The target was a bacterial four helix bundle protein, with the sequence: MHNLRKLDVYAKELEVVGEVYKLTKGFPKEELFGLTSQLRRAVTSVVLNIAEGSGCGSDKEFLKFLSCALRSKHEVTACLGIALKLGYTNKETIKKLESNLEEISSMIIGLGRSLRKKV

The starting binder was a nanobody, numbered here sequentially along its chain: EVQLQASGGGLVQAGGSLRLSCAASGSFIDILRRAWYRQSPGKERELVAKSMQGPLSYADSVKGRFTISNDAAKNTVDLQMNSLKPEDTAVYYCNAAPLVYRGGKVVLDSVWGQGTQVTVSS

Predicted complex (target, then binder):
Amino acid sequence: MHNLRKLDVYAKELEVVGEVYKLTKGFPKEELFGLTSQLRRAVTSVVLNIAEGSGCGSDKEFLKFLSCALRSKHEVTACLGIALKLGYTNKETIKKLESNLEEISSMIIGLGRSLRKKV
Amino acid sequence: EVQLQASGGGLVQAGGSLRLSCAASGSFIDILRRAWYRQSPGKERELVAKSMQGPLSYADSVKGRFTISNDAAKNTVDLQMNSLKPEDTAVYYCNAAPLVYRGGKVVLDSVWGQGTQVTVSS
Repeated sequence: MHNLRKLDVYAKELEVVGEVYKLTKGFPKEELFGLTSQLRRAVTSVVLNIAEGSGCGSDKEFLKFLSCALRSKHEVTACLGIALKLGYTNKETIKKLESNLEEISSMIIGLGRSLRKKV
Repeated sequence: EVQLQASGGGLVQAGGSLRLSCAASGSFIDILRRAWYRQSPGKERELVAKSMQGPLSYADSVKGRFTISNDAAKNTVDLQMNSLKPEDTAVYYCNAAPLVYRGGKVVLDSVWGQGTQVTVSS
């Protein structure tokens, strides 16, 4: 059920999670239960869905979790956009993070495509 | 690292209630998922309830009777068990998925508490 591509995306997403927790430490304290919480929830949801999906006994269930992971990644991107607009971070600081998130999206999409071809 | 301490089990009559509690201690970045499992003699361990950073999930056999809740201040997850039936008799285990640093890297771990016996008499 598992393949090397799944392991790579999992490891890369954990790296992104660490960077988001580091980034959000610098957000204003009034955001602790607002944007900080929302961004941390979204980025951890990506890794949780990948992990939970990889433990399923069927490719069909795994595809379902991968869809949830992709939607959560889009939420991360949106939260980062809000943080930029509010002045909590800047384009240079999040440039690498956004690049890694797009790479993770590509990995999720590619994994989903591979699983569908095995039907 | 992270340790889980479960408590609150015991003997109760059918129709009664018990509240299980699981406390997390140690060093971690965050705990992303907390869950309760149970194991009856001769059966595999089964998921009873889980709490992620949003939705709650329950096994069909306990829906409407059991409630999982978190207390962030105490780092505990509780399982309120109402309308208990003899088939709920089992050893109950808490499980957590903490984010931790290990060797300079972020790792998502899986940690189990020791079991607590719940016995429901008819």

All structures and outcomes below were predicted by computation, and none was measured in the laboratory.

The first design carried the replacement Y101W in CDR3 of the binder, where the tyrosine had made no consistent contact with the target. Against the target, Y101W made for an essentially unchanged binder in the prediction. The variant could not be placed reliably on the target, so there was no telling whether the larger ring reached anything new. The starting sequence remained the running best.

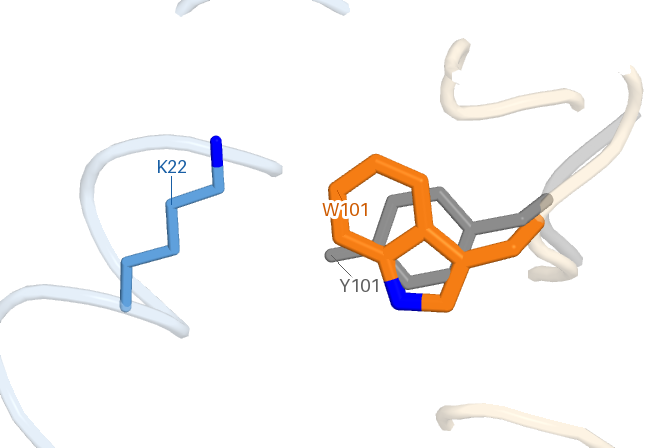
Y101W near target K22, with the old side chain in gray, the new one in orange and the target's residues in blue. These views use one predicted model apiece and draw its polar contacts as dashes; the discussion ignores those that don't recur across predictions.

The second design, D30E/L32P, altered CDR1. Binder D30 had rested against target Y21 and formed a hydrogen bond with it, while binder L32 lay against target T44 and L48. Predicted binding after D30E/L32P was stronger, and this design became the running best. E30 only grazed Y21, whereas P32 kept the contacts of the leucine. Elsewhere, binder R33 gained a salt bridge and side-chain contact with target E52, and binder Q53 exchanged its hydrogen bond to target T44 for one to the backbone of target R41. Proline restricts the backbone and may have held the loop in a shape that presented R33 to the acid, although this comparison could not separate the two replacements.

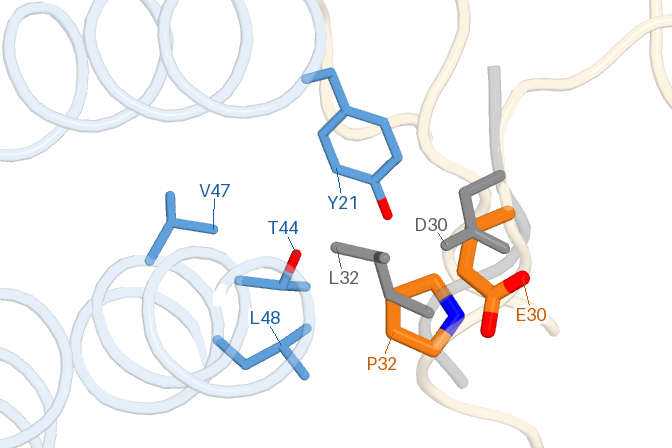
D30E/L32P with target Y21, T44, V47 and L48.

M52F/V107P was then made on that background. Binder M52, in CDR2, had lain against target L48 and E52, and binder V107, in CDR3, had only brushed target L14. Computed affinity for the target was greatly reduced, and the pair was discarded. No dependable bound arrangement emerged. A rigid phenyl ring may have fitted poorly where the flexible methionine had been, or the proline may have distorted CDR3.

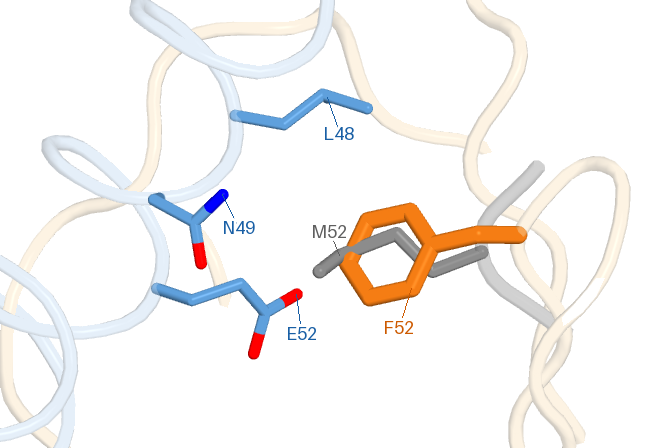
M52F laid onto the earlier design's pose, with target L48, N49 and E52.

The next design, M52K, changed only the methionine that touched target L48 and E52. The replacement made for a far worse predicted binder and was not kept. The position of the nanobody on the target became uncertain. Lysine is about as long as methionine and might in principle have paired with E52, but the result suggested that the site needed an uncharged, adaptable side chain to cover the nonpolar L48.

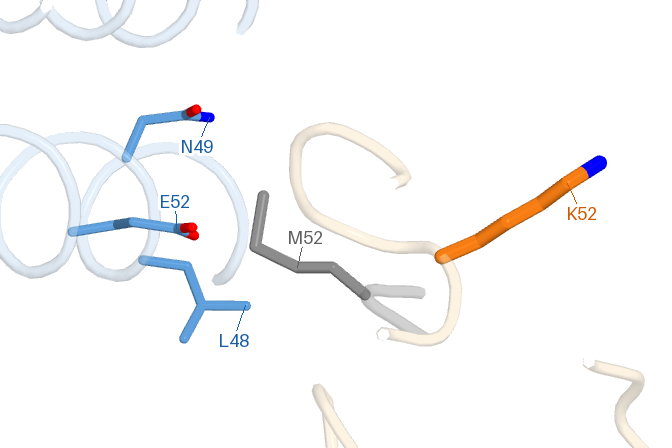
M52K with target L48, N49 and E52.

In M52Y/L108Y, tyrosine replaced both that methionine and binder L108. This CDR3 leucine had touched target Y10 and L48 and formed a backbone hydrogen bond with Y10. Binding after M52Y/L108Y was predicted to be much weaker, and the running best stood. The model again gave no trustworthy complex. Both original side chains bordered L48, so two aromatic rings may have crowded that patch. Either could have been responsible, though every design that removed M52 had now fared badly.

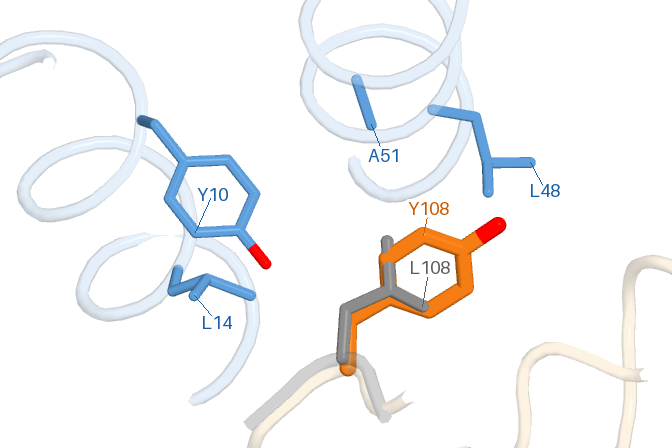
L108Y laid onto the earlier design's pose, with target Y10, L14, L48 and A51.

I29F/L99P combined replacements in CDR1 and CDR3. Binder I29 had sat against the ring of target Y21, and binder L99 against target T44. Predicted affinity fell sharply, and neither replacement was carried forward. Without a reliable structure, the cause could only be inferred. Phenylalanine may have been the wrong shape for the space beside Y21, while proline would have shortened the side chain at position 99 and constrained the start of CDR3.

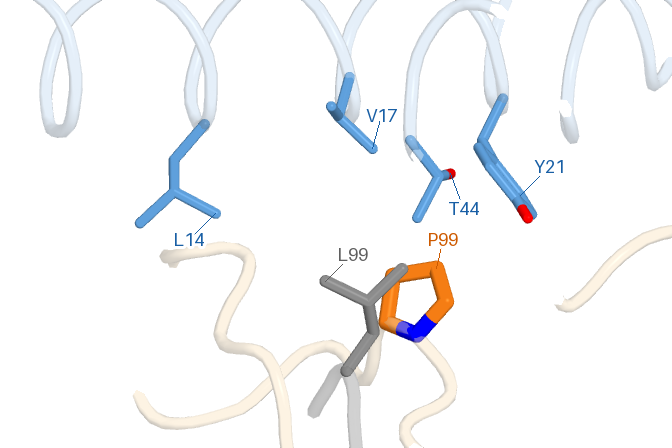
L99P with target L14, V17, Y21 and T44.

The following design was K50R/V106W. Binder K50, in CDR2, had formed a salt bridge with target E52, and binder V106, in CDR3, had lain over target G18. Against the target, the pair made for a much poorer binder in the model and was set aside. No binding mode was resolved with confidence. Arginine preserved the positive charge, whereas tryptophan added considerable bulk where valine already reached the helix surface. That made V106W the more plausible cause, although it was not tested alone.

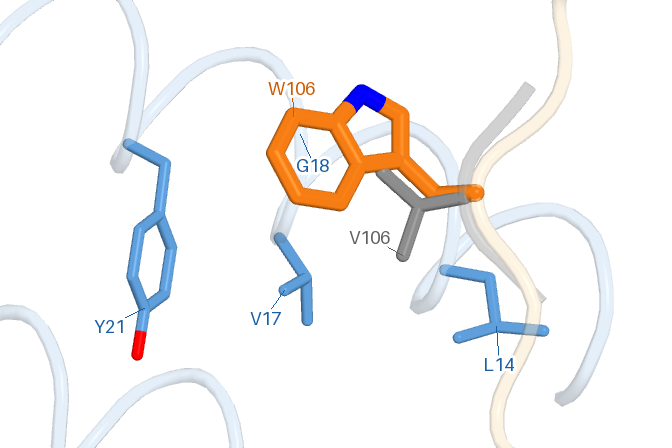
V106W with target L14, V17, G18 and Y21.

I29L/L108P replaced the binder isoleucine beside target Y21 and the binder leucine that met target Y10 and L48. Modelled binding was far weaker, so the running best was unchanged. The docking of this variant was too uncertain to yield contacts. Proline lacks a backbone amide hydrogen and has less reach than leucine, so it could have disturbed both the hydrogen bonding and the nonpolar contact at position 108. Leucine at position 29, which branches differently from isoleucine, may also have contributed.

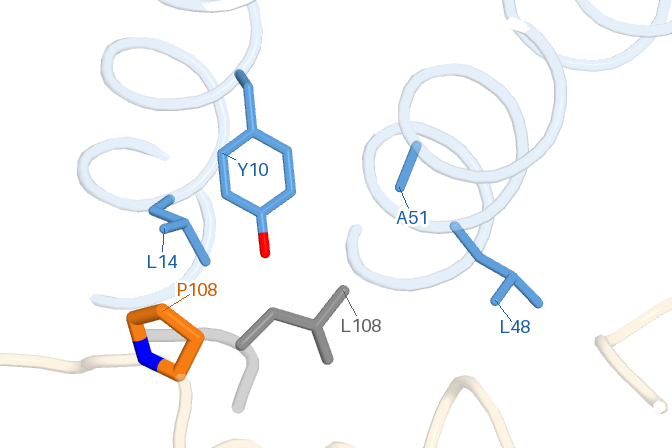
L108P with target Y10, L14, L48 and A51.

The single replacement I29V removed one carbon from the binder side chain that rested on target Y21. Affinity for the target was predicted to be greatly reduced, and the isoleucine was retained. The complex could no longer be modelled with assurance. The full length of isoleucine may have been needed to meet the tyrosine ring, but so small a chemical change did not readily account for the size of the loss.

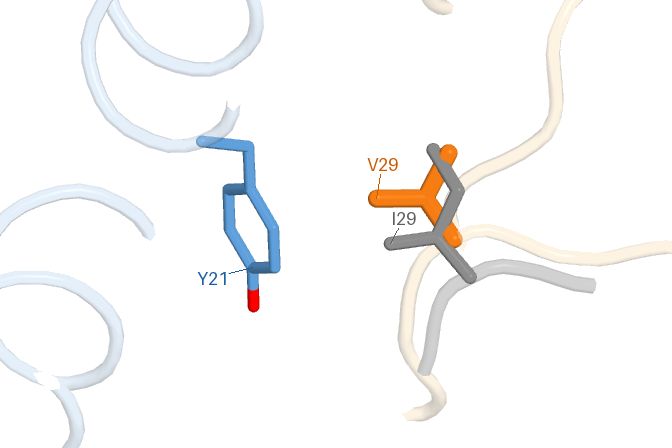
I29V with target Y21.

Y101W was next applied to the running best, which carried D30E/L32P and in which binder Y101 still had no consistent partner on the target. Here Y101W made for a better predicted binder, and the design became the running best. W101 lay against target G18 and K22. Binder E30 also gained a hydrogen bond to target T44, and binder Q53 shifted its contact from T44 to target S45. Glycine leaves an exposed patch on a helix, which the broad indole ring probably covered while leaning on the aliphatic part of K22. The contrast with the first design suggested that this benefit depended on the CDR1 replacements already being present.

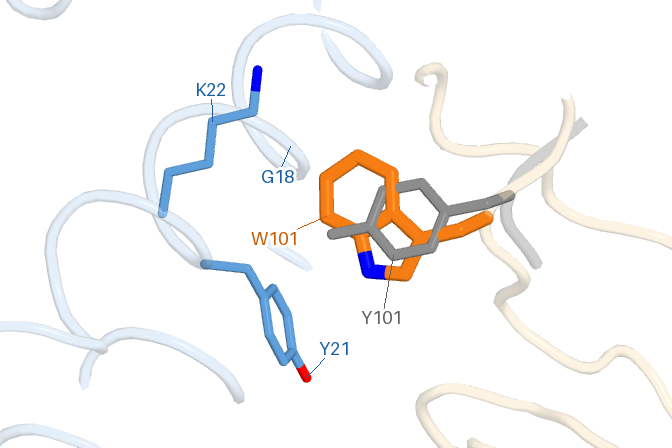
Y101W with target G18, Y21 and K22.

I29Y/R33K changed two CDR1 residues of the new running best. Binder I29 had touched target Y21, and binder R33 had lain along target E52 and formed a salt bridge with it. Binding after I29Y/R33K was predicted to be weaker, and the pair was dropped. Y29 still touched Y21, and K33 kept the salt bridge but now rested against target L48. In CDR3, binder W101 and V106 both lost contact with target G18. The replacements may therefore have shifted the nanobody enough to lift another loop from the helix, though neither could be blamed individually.

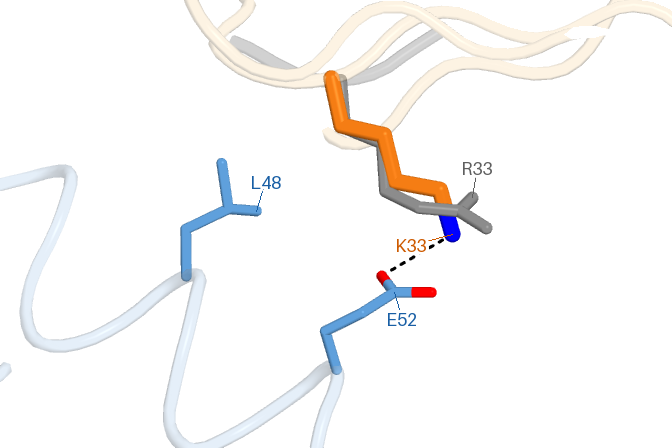
R33K with target L48 and E52.

K50N put a short, neutral amide in place of the binder lysine that paired with target E52. Computed affinity was much lower, and the replacement was rejected. The model did not settle on a credible complex. Asparagine has neither the charge nor the reach of lysine, so loss of the salt bridge was the most likely explanation.

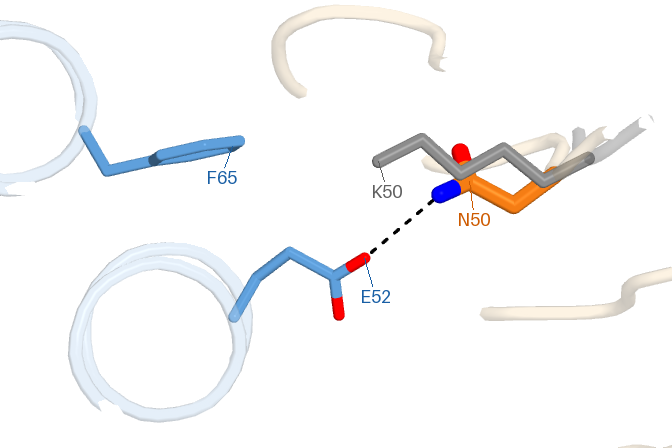
K50N with target E52 and F65.

In P32N/G54L, the replaced binder residues were the proline lying against target T44 and L48 and a CDR2 glycine at the edge of contact with target R41. Against the target, the pair made for a far worse predicted binder and was not adopted. Its placement on the target was unreliable. Asparagine would have brought a polar group to L48 and relaxed the loop, while leucine may have been hard to accommodate where glycine allowed a tight turn. Their contributions could not be distinguished.

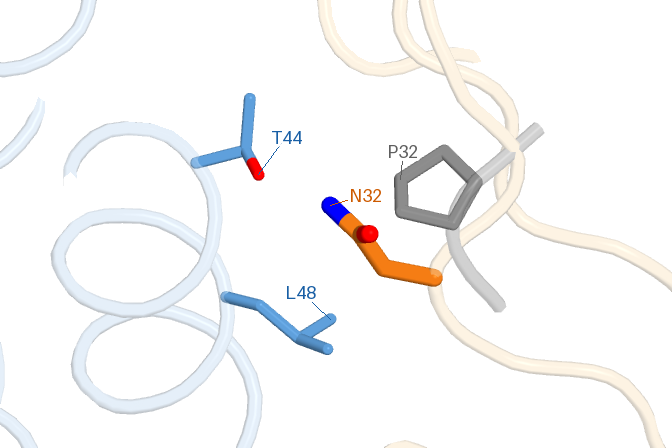
P32N with target T44 and L48.

K50R was then examined alone, exchanging the lysine of the salt bridge to target E52 for another basic residue. Predicted binding after K50R was stronger, and this design became the running best. R50 preserved the salt bridge and also lay closely against E52. Its longer side chain and planar guanidinium group probably engaged the carboxylate more fully. Together with K50N, this indicated a need for positive charge at this position. It also strengthened the suspicion of V106W in the earlier pair, although the background had since acquired W101.

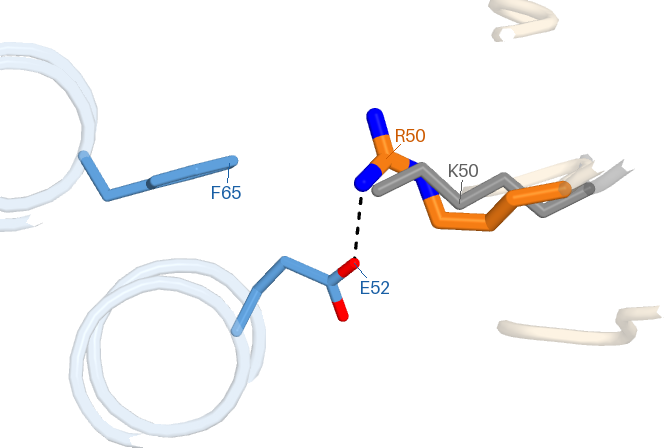
K50R with target E52 and F65.

P55D replaced a CDR2 proline of the binder that had no lasting contact with the target. Predicted affinity improved, and P55D was carried into the running best. D55 made no steady contact either, and binder R50 lost its close packing with target E52 while keeping the salt bridge. The contacts did not explain the gain; an indirect effect on loop shape or overall charge was possible.

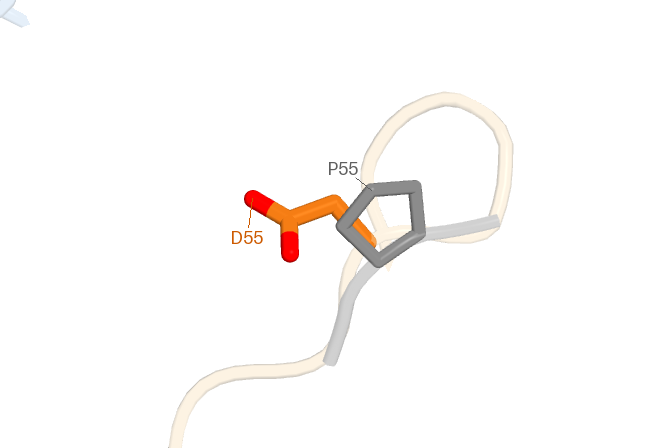
P55D, with no target residue close enough to be drawn.

I29V/L108I made two conservative replacements in the binder, at the isoleucine touching target Y21 and the leucine touching target L48. The pair made for a worse binder in the prediction and was discarded. V29 still met Y21, and binder E30 gained a hydrogen bond to that tyrosine. I108, however, lay against target L14 and V47 instead of L48. Moving the branch point of the side chain may have left L48 less well covered, but I29V had already been unfavorable alone on an earlier background and could have accounted for the loss.

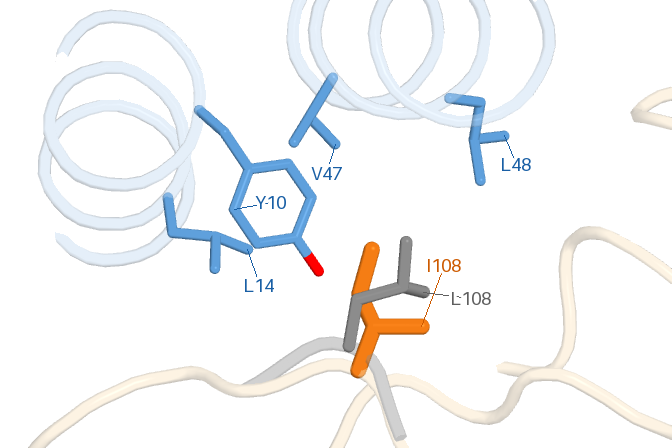
L108I with target Y10, L14, V47 and L48.

I29N placed a polar side chain at the binder position that rested against target Y21. Binding after I29N was computed to be weaker, leaving the running best in place. N29 was only marginally in contact with the ring. Asparagine presumably offered too little nonpolar surface, and since no design with another residue at this position had matched its parent, the particular shape of isoleucine probably mattered as well.

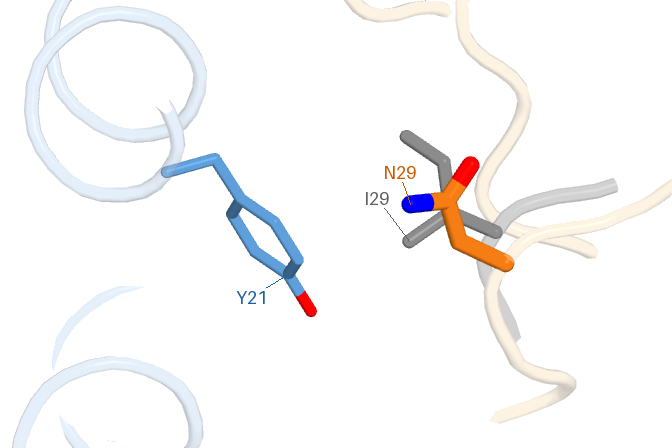
I29N with target Y21.

P32L restored the original leucine in place of the binder proline that contacted target T44 and L48. Affinity for the target was predicted to be reduced, and the proline was kept. L32 touched the same residues, but the surrounding interface shifted. Binder E30 and Q53 gained hydrogen bonds to target Y21 and T44, respectively, binder L99 moved from T44 to target V17, and binder L108 lost contact with L48. This reversal isolated a benefit of proline in this background, probably through its control of loop shape, which the added hydrogen bonds did not offset.

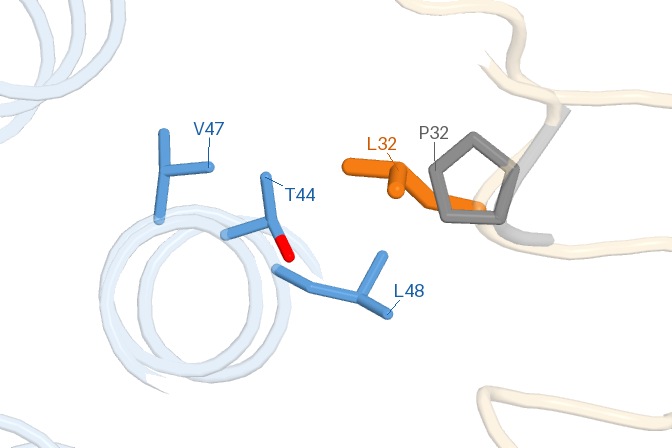
P32L with target T44, V47 and L48.

The best design overall was thus the one obtained with P55D, which carried D30E/L32P/K50R/P55D/Y101W. It was predicted to bind far better than the starting nanobody, through a confidently modelled interface, and its sequence was: EVQLQASGGGLVQAGGSLRLSCAASGSFIEIPRRAWYRQSPGKERELVARSMQGDLSYADSVKGRFTISNDAAKNTVDLQMNSLKPEDTAVYYCNAAPLVWRGGKVVLDSVWGQGTQVTVSS

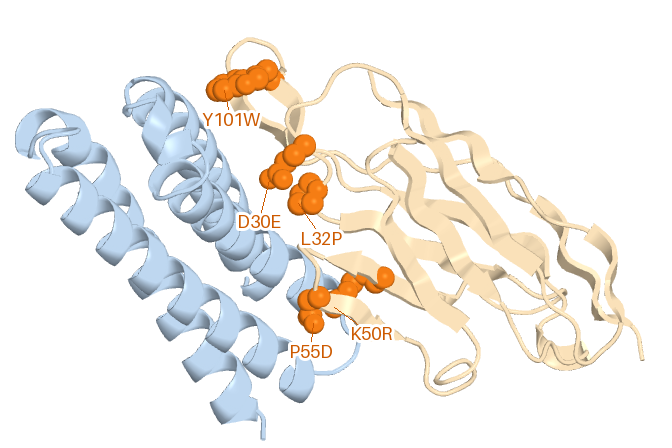
The whole final complex, with the target in pale blue, the binder in pale orange and the side chains that differ from the start as orange spheres.

Taken together, the predictions favored a binder that covered target L48 with nonpolar side chains of moderate size, supplied by P32, M52 and L108, and that met the neighboring target E52 with positive charge from R33 and R50. Binder Q53 added a hydrogen bond to the backbone of target R41, and binder L99 joined P32 against target T44. On the other contacted helix, the preferred arrangement was isoleucine at binder position 29 against target Y21 and tryptophan at position 101 across target G18 and K22, with valine at position 106 also over G18. Aspartate at position 55 was favored without an evident contact, and the separate value of E30 was never established.

The predictions argued against a short neutral residue at binder position 50, lysine at position 52, a return to leucine at position 32, and smaller or polar residues at position 29. Aromatic rings at positions 29, 52, 106 and 108 and prolines at positions 99, 107 and 108 also appeared only in poorer designs, but always alongside another replacement, so those warnings were less certain.